Designing a minibinder against a bacterial diguanylate cyclase

The target is a bacterial diguanylate cyclase, with this sequence: MMSTGIWLAIGCWWRSRGLLRERTRQSDSVGRWGGEEFLVLCPQTGLSQAEIGAERIRDAVGGRDFGLGHRLSLSAGVAELRPDDTPDSLLQRADEALYRAKRSGRDRVCVAP

The binder starts from this sequence: MPRELTDAERRAKRRAVLAMIERRPDGSYVARDSPTAEPVSPEIRRMVDELVRELNAEARRRAAQ

Predicted starting complex, target first:
Amino acid sequence: MMSTGIWLAIGCWWRSRGLLRERTRQSDSVGRWGGEEFLVLCPQTGLSQAEIGAERIRDAVGGRDFGLGHRLSLSAGVAELRPDDTPDSLLQRADEALYRAKRSGRDRVCVAP
Amino acid sequence: MPRELTDAERRAKRRAVLAMIERRPDGSYVARDSPTAEPVSPEIRRMVDELVRELNAEARRRAAQ
Repeated sequence: MMSTGIWLAIGCWWRSRGLLRERTRQSDSVGRWGGEEFLVLCPQTGLSQAEIGAERIRDAVGGRDFGLGHRLSLSAGVAELRPDDTPDSLLQRADEALYRAKRSGRDRVCVAP
Repeated sequence: MPRELTDAERRAKRRAVLAMIERRPDGSYVARDSPTAEPVSPEIRRMVDELVRELNAEARRRAAQ
């Protein structure tokens, strides 16, 4: 049984957009949340797979020279859709995980319980 | 250069996106145009459509168990 992963991330959206298109599946949806934040929806993707995907994007962002004189980083919160989720509870869990990533030092992926 | 959203701005964006999603009396979800003035990109609209599909699919799987 496959579920759906979602991750909410913060990093330089306009610089990261190309990497996201290169490194996500055709079935994934990516959208700018606002400012530097974006959301990824990963159908038929469990929590571990979604976390691995977010880590791959984070690694690619951190390793890429964007010509800015400094490296960029990406922080992400990842959640898996549960049978009892509402849209609000799913997004809230991803947001809380992102908050933990930011508070623990940024440049990392945290998963929601 | 875009800046990081404040906590208040992030909450407002989440509310605007959630307002695009209505729960029907039978428990299923539907996506609708945002009732807020906040612009919603075509990418976010497509993502909301897909999220609604996944929510409904999960509800159907749960009901079948």

None of these binders has been made or tested, so all structures and binding effects are predictions.

What does V17L+M47H do to the starting design, our first baseline? The modelled interface deteriorates. In the binder's first helix, V17 rests against target W33, whereas L17 leaves that ring and only grazes target L91. In the second helix, M47 lies across target S29, V30, L39 and L41. H47 gains a hydrogen bond to the backbone of target G31 but gives up S29 and L41. A polar ring may suit this largely nonpolar surface less than flexible methionine, though either replacement could be responsible. Neither is kept.

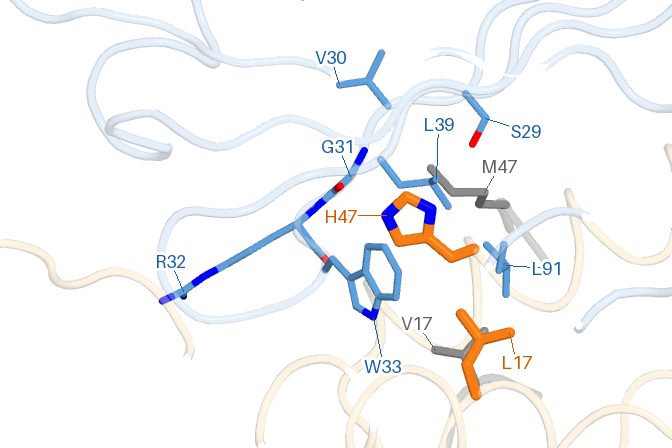
M47H and V17L near target V30, G31, W33, L39 and L91, with old side chains in gray, new ones in orange and target residues in blue. In every panel, a dashed line is a polar contact in that particular model; the discussion ignores those that don't recur across predictions.

How does L5M+L55W compare with the baseline? Computed binding goes down. In the binder's opening loop, M5 keeps the leucine's contacts with target G34 and E37 and trades G35 for W33. In the second helix, L55 touches target L81 and P87. The larger W55 also reaches D85, T86 and L90 and hydrogen bonds to the D85 backbone, while binder E58 loses target P83. These contacts do not readily explain the decline, but they show that touching more of the target need not help. The baseline stands.

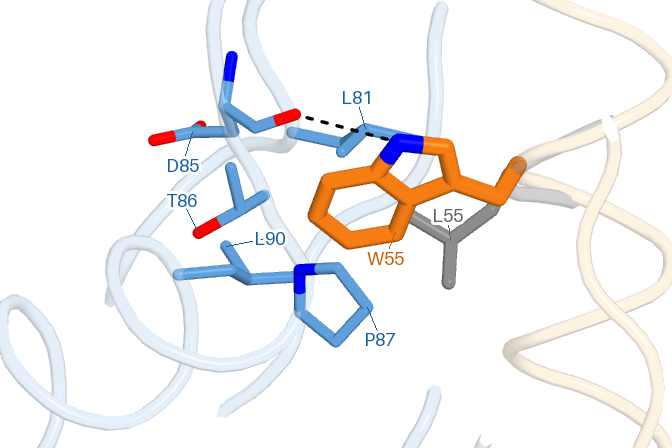
L55W beside target L81, D85, T86, P87 and L90.

What follows from L5K+R14I? Computed binding is about the same. K5 has no lasting contact where leucine lay along target G34, G35 and E37, and binder E4 loses its salt bridges to target K102 and R106. In the first helix, I14 gives up the arginine's salt bridge to target D95 and instead packs against W33, L91 and D95. Binder D7 now pairs with target K102. The gains may offset the losses, and the pair is not adopted.

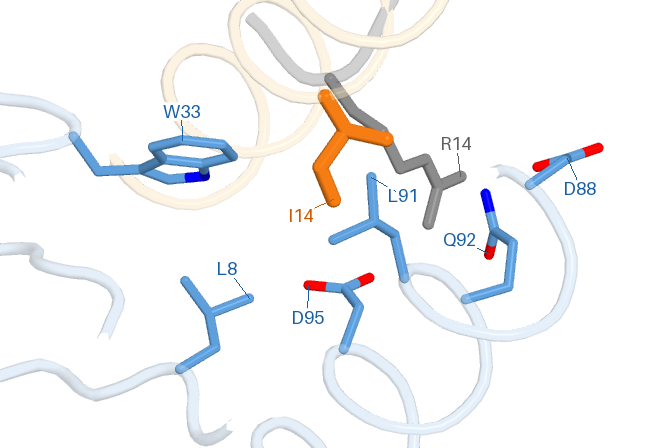
R14I among target W33, L91 and D95.

Where does V17A+Y29F+L51V lead? The combination is computed to be unfavorable. A17 still touches target W33, but with less side chain to offer, and binder K13 loses its contact with that ring. F29, on the binder's second strand, keeps target P87 and adds T86. In the second helix, the shorter V51 touches P87 in place of the leucine's partner, target L41. Shrinking two hydrophobic side chains plausibly loosens the packing, although their effects cannot be separated from that of Y29F. All three are set aside.

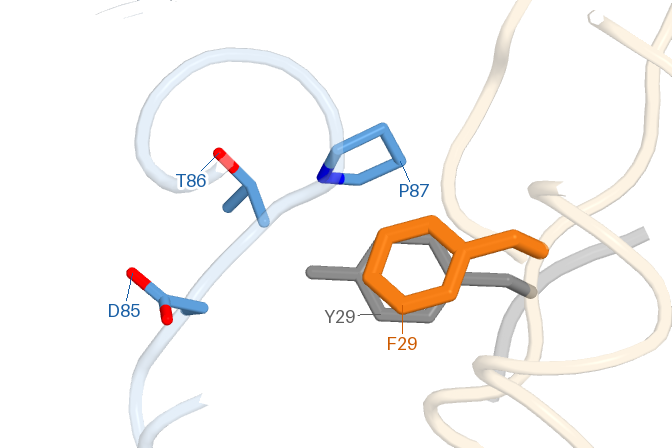
Y29F next to target D85, T86 and P87.

What is the effect of R10K+E50W+R62V? The modelled interface deteriorates sharply, and the binder can no longer be placed reliably. In the baseline, R10 in the first helix forms salt bridges with target E37 and D95. In the second helix, E50 lies against target L41 and P43, and R62 hydrogen bonds to the backbone of target P83. Lysine keeps the charge but lacks arginine's broad hydrogen-bonding head, tryptophan adds much bulk, and valine has no side-chain donor. Any of these could matter, and none is retained.

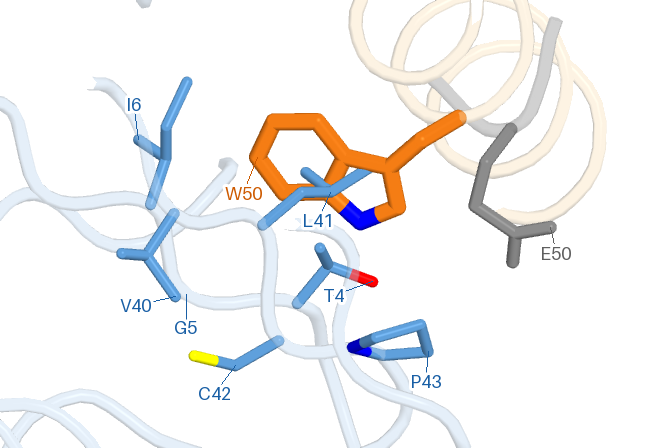
E50W, with the variant overlaid on the baseline pose, near target T4, I6, L41 and P43.

How does the binder respond to L5A+L18M? Computed binding goes down. A5 only brushes target E37, leaving the G34 and G35 loop that leucine covered. In the first helix, M18 keeps target P87 and D88 but loses L91. Less nonpolar contact is a possible cause, though the L5K design also lost its position 5 contacts with no net penalty. The baseline is unchanged.

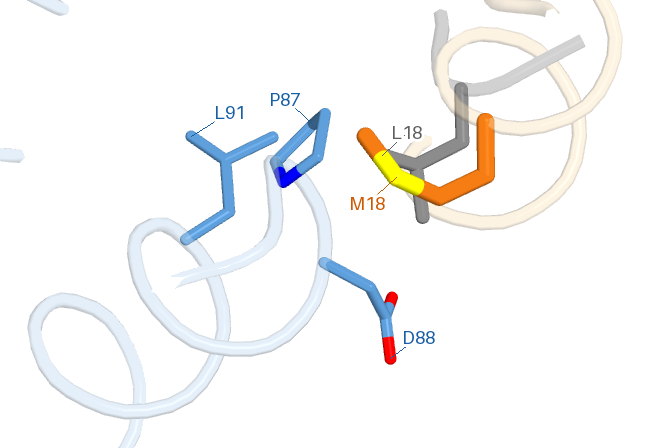
L18M beside target P87, D88 and L91.

What happens with the charge reversals R10D+R14E+E43R? They are computed to be strongly unfavorable, leaving no trustworthy binding pose. Binder R10 and R14 both pair with target D95, and R10 also with E37, so acids here would probably be repelled by the same patch. Binder E43, in the second helix, only skims target V30 and G31, but an arginine there might be unwelcome near target R32. Electrostatic mismatch is a reasonable inference for the set, which is discarded.

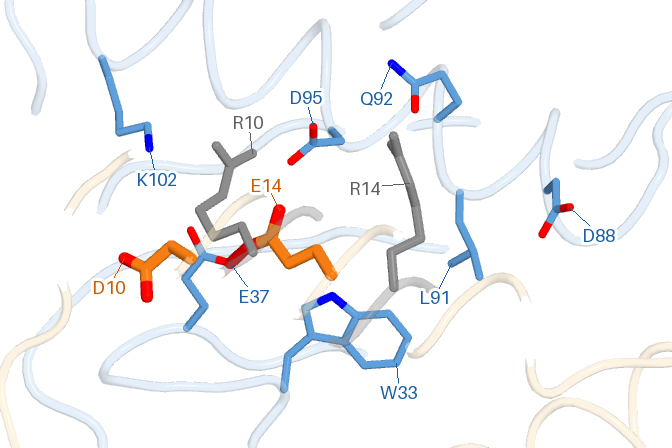
R14E and R10D with target E37, L91, D95 and K102.

What comes of I21E+L51M+R61Q? Computed binding drops steeply, and the binder's placement becomes uncertain. I21, on the binder's first strand, packs against target P87, and L51 against target L41. R61, late in the second helix, makes only glancing contact with target M1 and M2. Putting a charge against a nonpolar proline ring looks the most disruptive step, but no design tests it alone. The baseline remains.

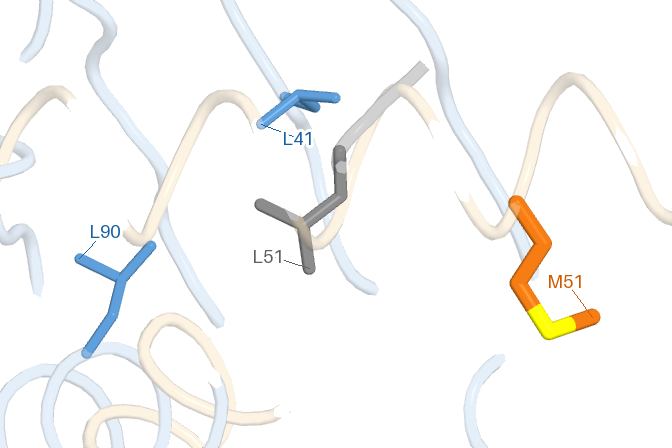
L51M, with the variant superimposed on the baseline pose, near target L41 and L90.

How does E4D+M47F fare? Computed binding holds roughly level. D4, in the opening loop, preserves the glutamate's contact with target I10 and its salt bridges to K102 and R106. F47 keeps target S29, L39 and L41, exchanging V30 for I6 and V40. Each replacement conserves the original chemistry, acidic or hydrophobic, which may be why the pair is tolerated. It is not carried forward.

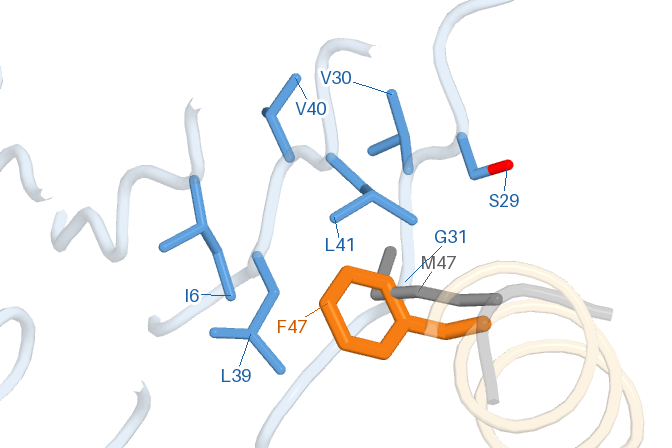
M47F among target I6, S29, L39, V40 and L41.

What does L18A+E54I+A57E change? The modelled interface improves. In the second helix, E54 hydrogen bonds to target T4 and lies against P43. I54 gives up the hydrogen bond, keeps both neighbors and adds target L41, plausibly a better match for this mostly nonpolar spot. A18 retains only target D88, losing P87 and L91, and position 57 has no persistent contact before or after. Elsewhere, binder K13 and R46 gain hydrogen bonds to the backbones of target W33 and V30. The credit belongs to the three replacements together, and they form the new baseline.

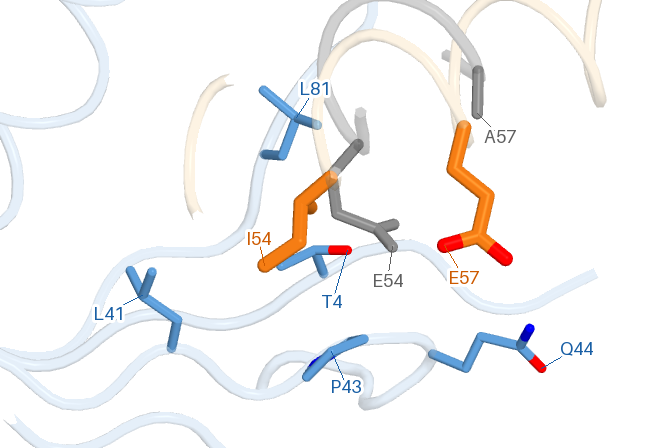
E54I and A57E near target T4, L41, P43 and Q44.

On that baseline, what does I44V+I54E do? Computed binding falls a long way. Restoring E54 recovers the hydrogen bond to target T4 but loses L41, and binder M47 loses L41 too. V44, in the second helix, packs against target W33, which the isoleucine now only grazes, while the hydrogen bond from binder R46 to target V30 disappears. This supports the idea that target L41 needs hydrophobic cover, although I44V may share the blame. Both isoleucines stay.

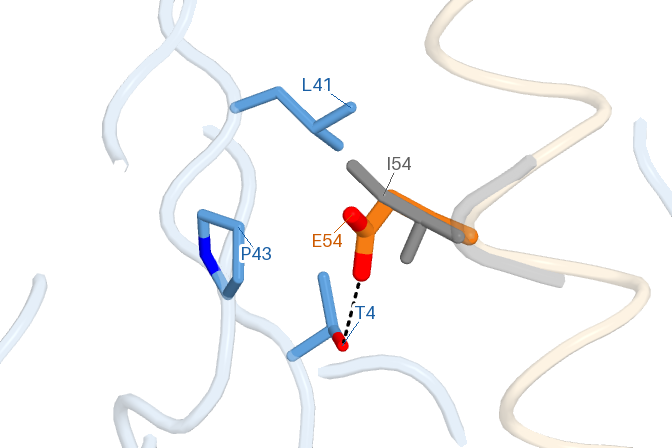
I54E beside target T4, L41 and P43.

What is the result of M1P+S41T? The pair is computed to be favorable. Both positions lie in binder loops, and neither holds a steady contact with the target before or after. The only gain is binder P2 settling against target W14. Proline might stiffen the start of the chain, but the contacts leave the improvement largely unexplained. Both replacements join the baseline.

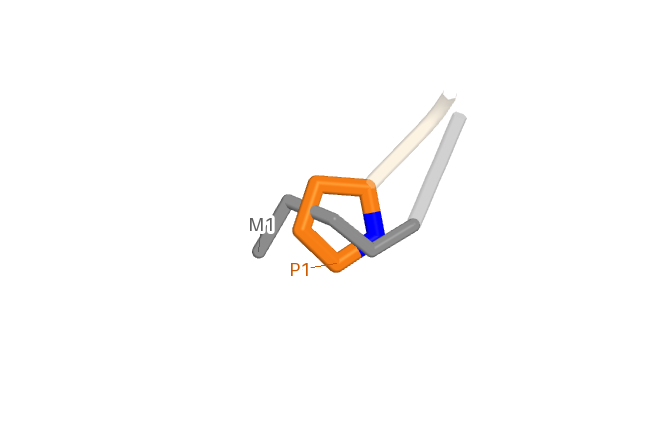
M1P, with no target residue near enough to be drawn.

How does R3V+R10K+I54D turn out? The modelled interface deteriorates severely, with no dependable placement of the binder. R3, in the opening loop, makes only light contact with target G35 and E36. K10 replaces the arginine paired with target D95, and D54 would put a short, charged side chain where isoleucine covers target T4, L41 and P43. Every design that replaces R10 loses a reliable pose, which suggests that arginine matters, though it is never replaced alone. The baseline is kept.

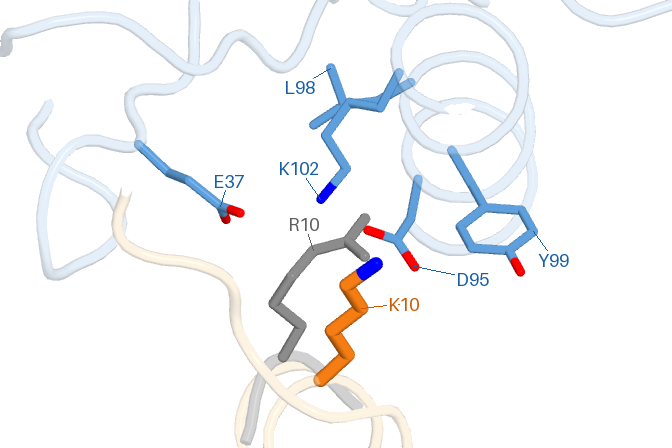
R10K near target E37, D95 and K102.

What should we expect from L5F+D7E+I44Q? Computed binding goes down. F5 keeps target G34 and swaps E37 for G35, which binder P2 loses. In the first helix, E7 keeps the aspartate's contact with target Y99 and adds a salt bridge to K102. Q44 stays against target W33 and hydrogen bonds to its backbone. The contacts give no clear reason for the decline, though new polar bonds may not repay the cost of shedding water. The set is dropped.

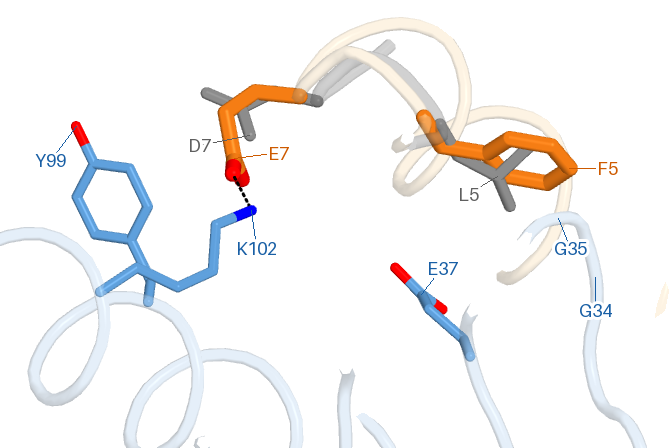
L5F and D7E with target G34, G35, E37, Y99 and K102.

What does R15E+A31V+E38P bring? The modelled interface improves. R15, in the first helix, only brushes target D88, and E15 makes no lasting contact. Neither do position 31, on the second strand, and position 38, in a loop, before or after. Elsewhere, binder K13 gains a salt bridge to target E37, binder L5 and Y29 pick up target G35 and T86, and binder R14 loses target L91. The benefit may be indirect, since valine suits strands and proline restricts loops. All three enter the baseline.

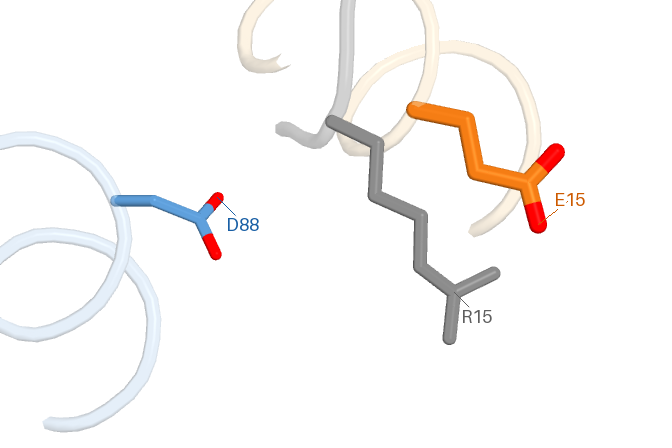
R15E near target D88.

What does A37P+D49P do? It is computed to be unfavorable. Neither binder position has a steady target contact, old or new, but position 49 is inside the second helix, where proline removes a backbone hydrogen bond donor. A shift in the binder might explain why its K13 loses both the hydrogen bond to target W33 and the salt bridge to E37, even as its R14 and V17 gain target L91. The loop proline at 37 could also contribute, and neither is kept.

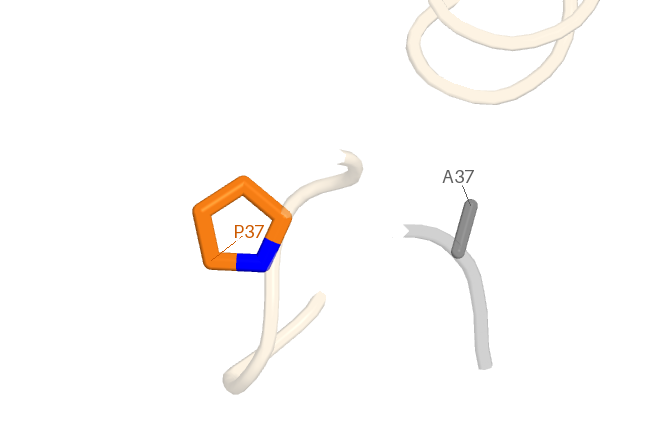
A37P, with the baseline binder overlaid on the new pose and no target residue close enough to show.

The best design overall carries M1P+R15E+L18A+A31V+E38P+S41T+E54I+A57E. Its predicted binding is far better than the starting design's, and its interface is modelled with confidence.

Its sequence is: PPRELTDAERRAKREAVAAMIERRPDGSYVVRDSPTAPPVTPEIRRMVDELVRILNEEARRRAAQ

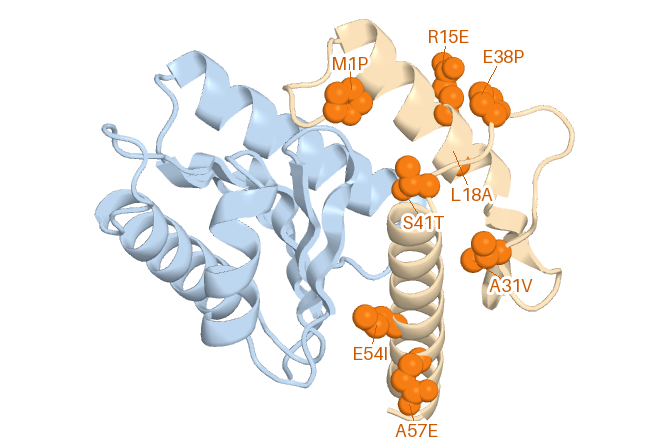
The whole final complex, with the target in pale blue, the binder in pale orange and side chains that differ from the start as orange spheres.

What, then, does this target want from a binder? The predictions favor hydrophobic side chains along the second helix: binder M47, L51 and I54 around target L41, and L55 against target L81 and P87. Position 47 also appears to accept phenylalanine. Binder V17, I44 and V48 meet target W33, while I21 and Y29 cover target P87. They also favor matched charges: binder R10, K13 and R14 at the acidic patch of target E37 and D95, and an acid at binder position 4 facing target K102 and R106. Position 14 may tolerate a hydrophobic substitute, and position 18 can be small.

Since replacements always come in groups, the cautions are inferences. The predictions argue against replacing binder R10, placing acids at binder positions 14, 21 or 54, and putting proline inside the second helix. Extra bulk or an added hydrogen bond is no guarantee of better computed binding, while loop and strand positions away from the target are worth exploring.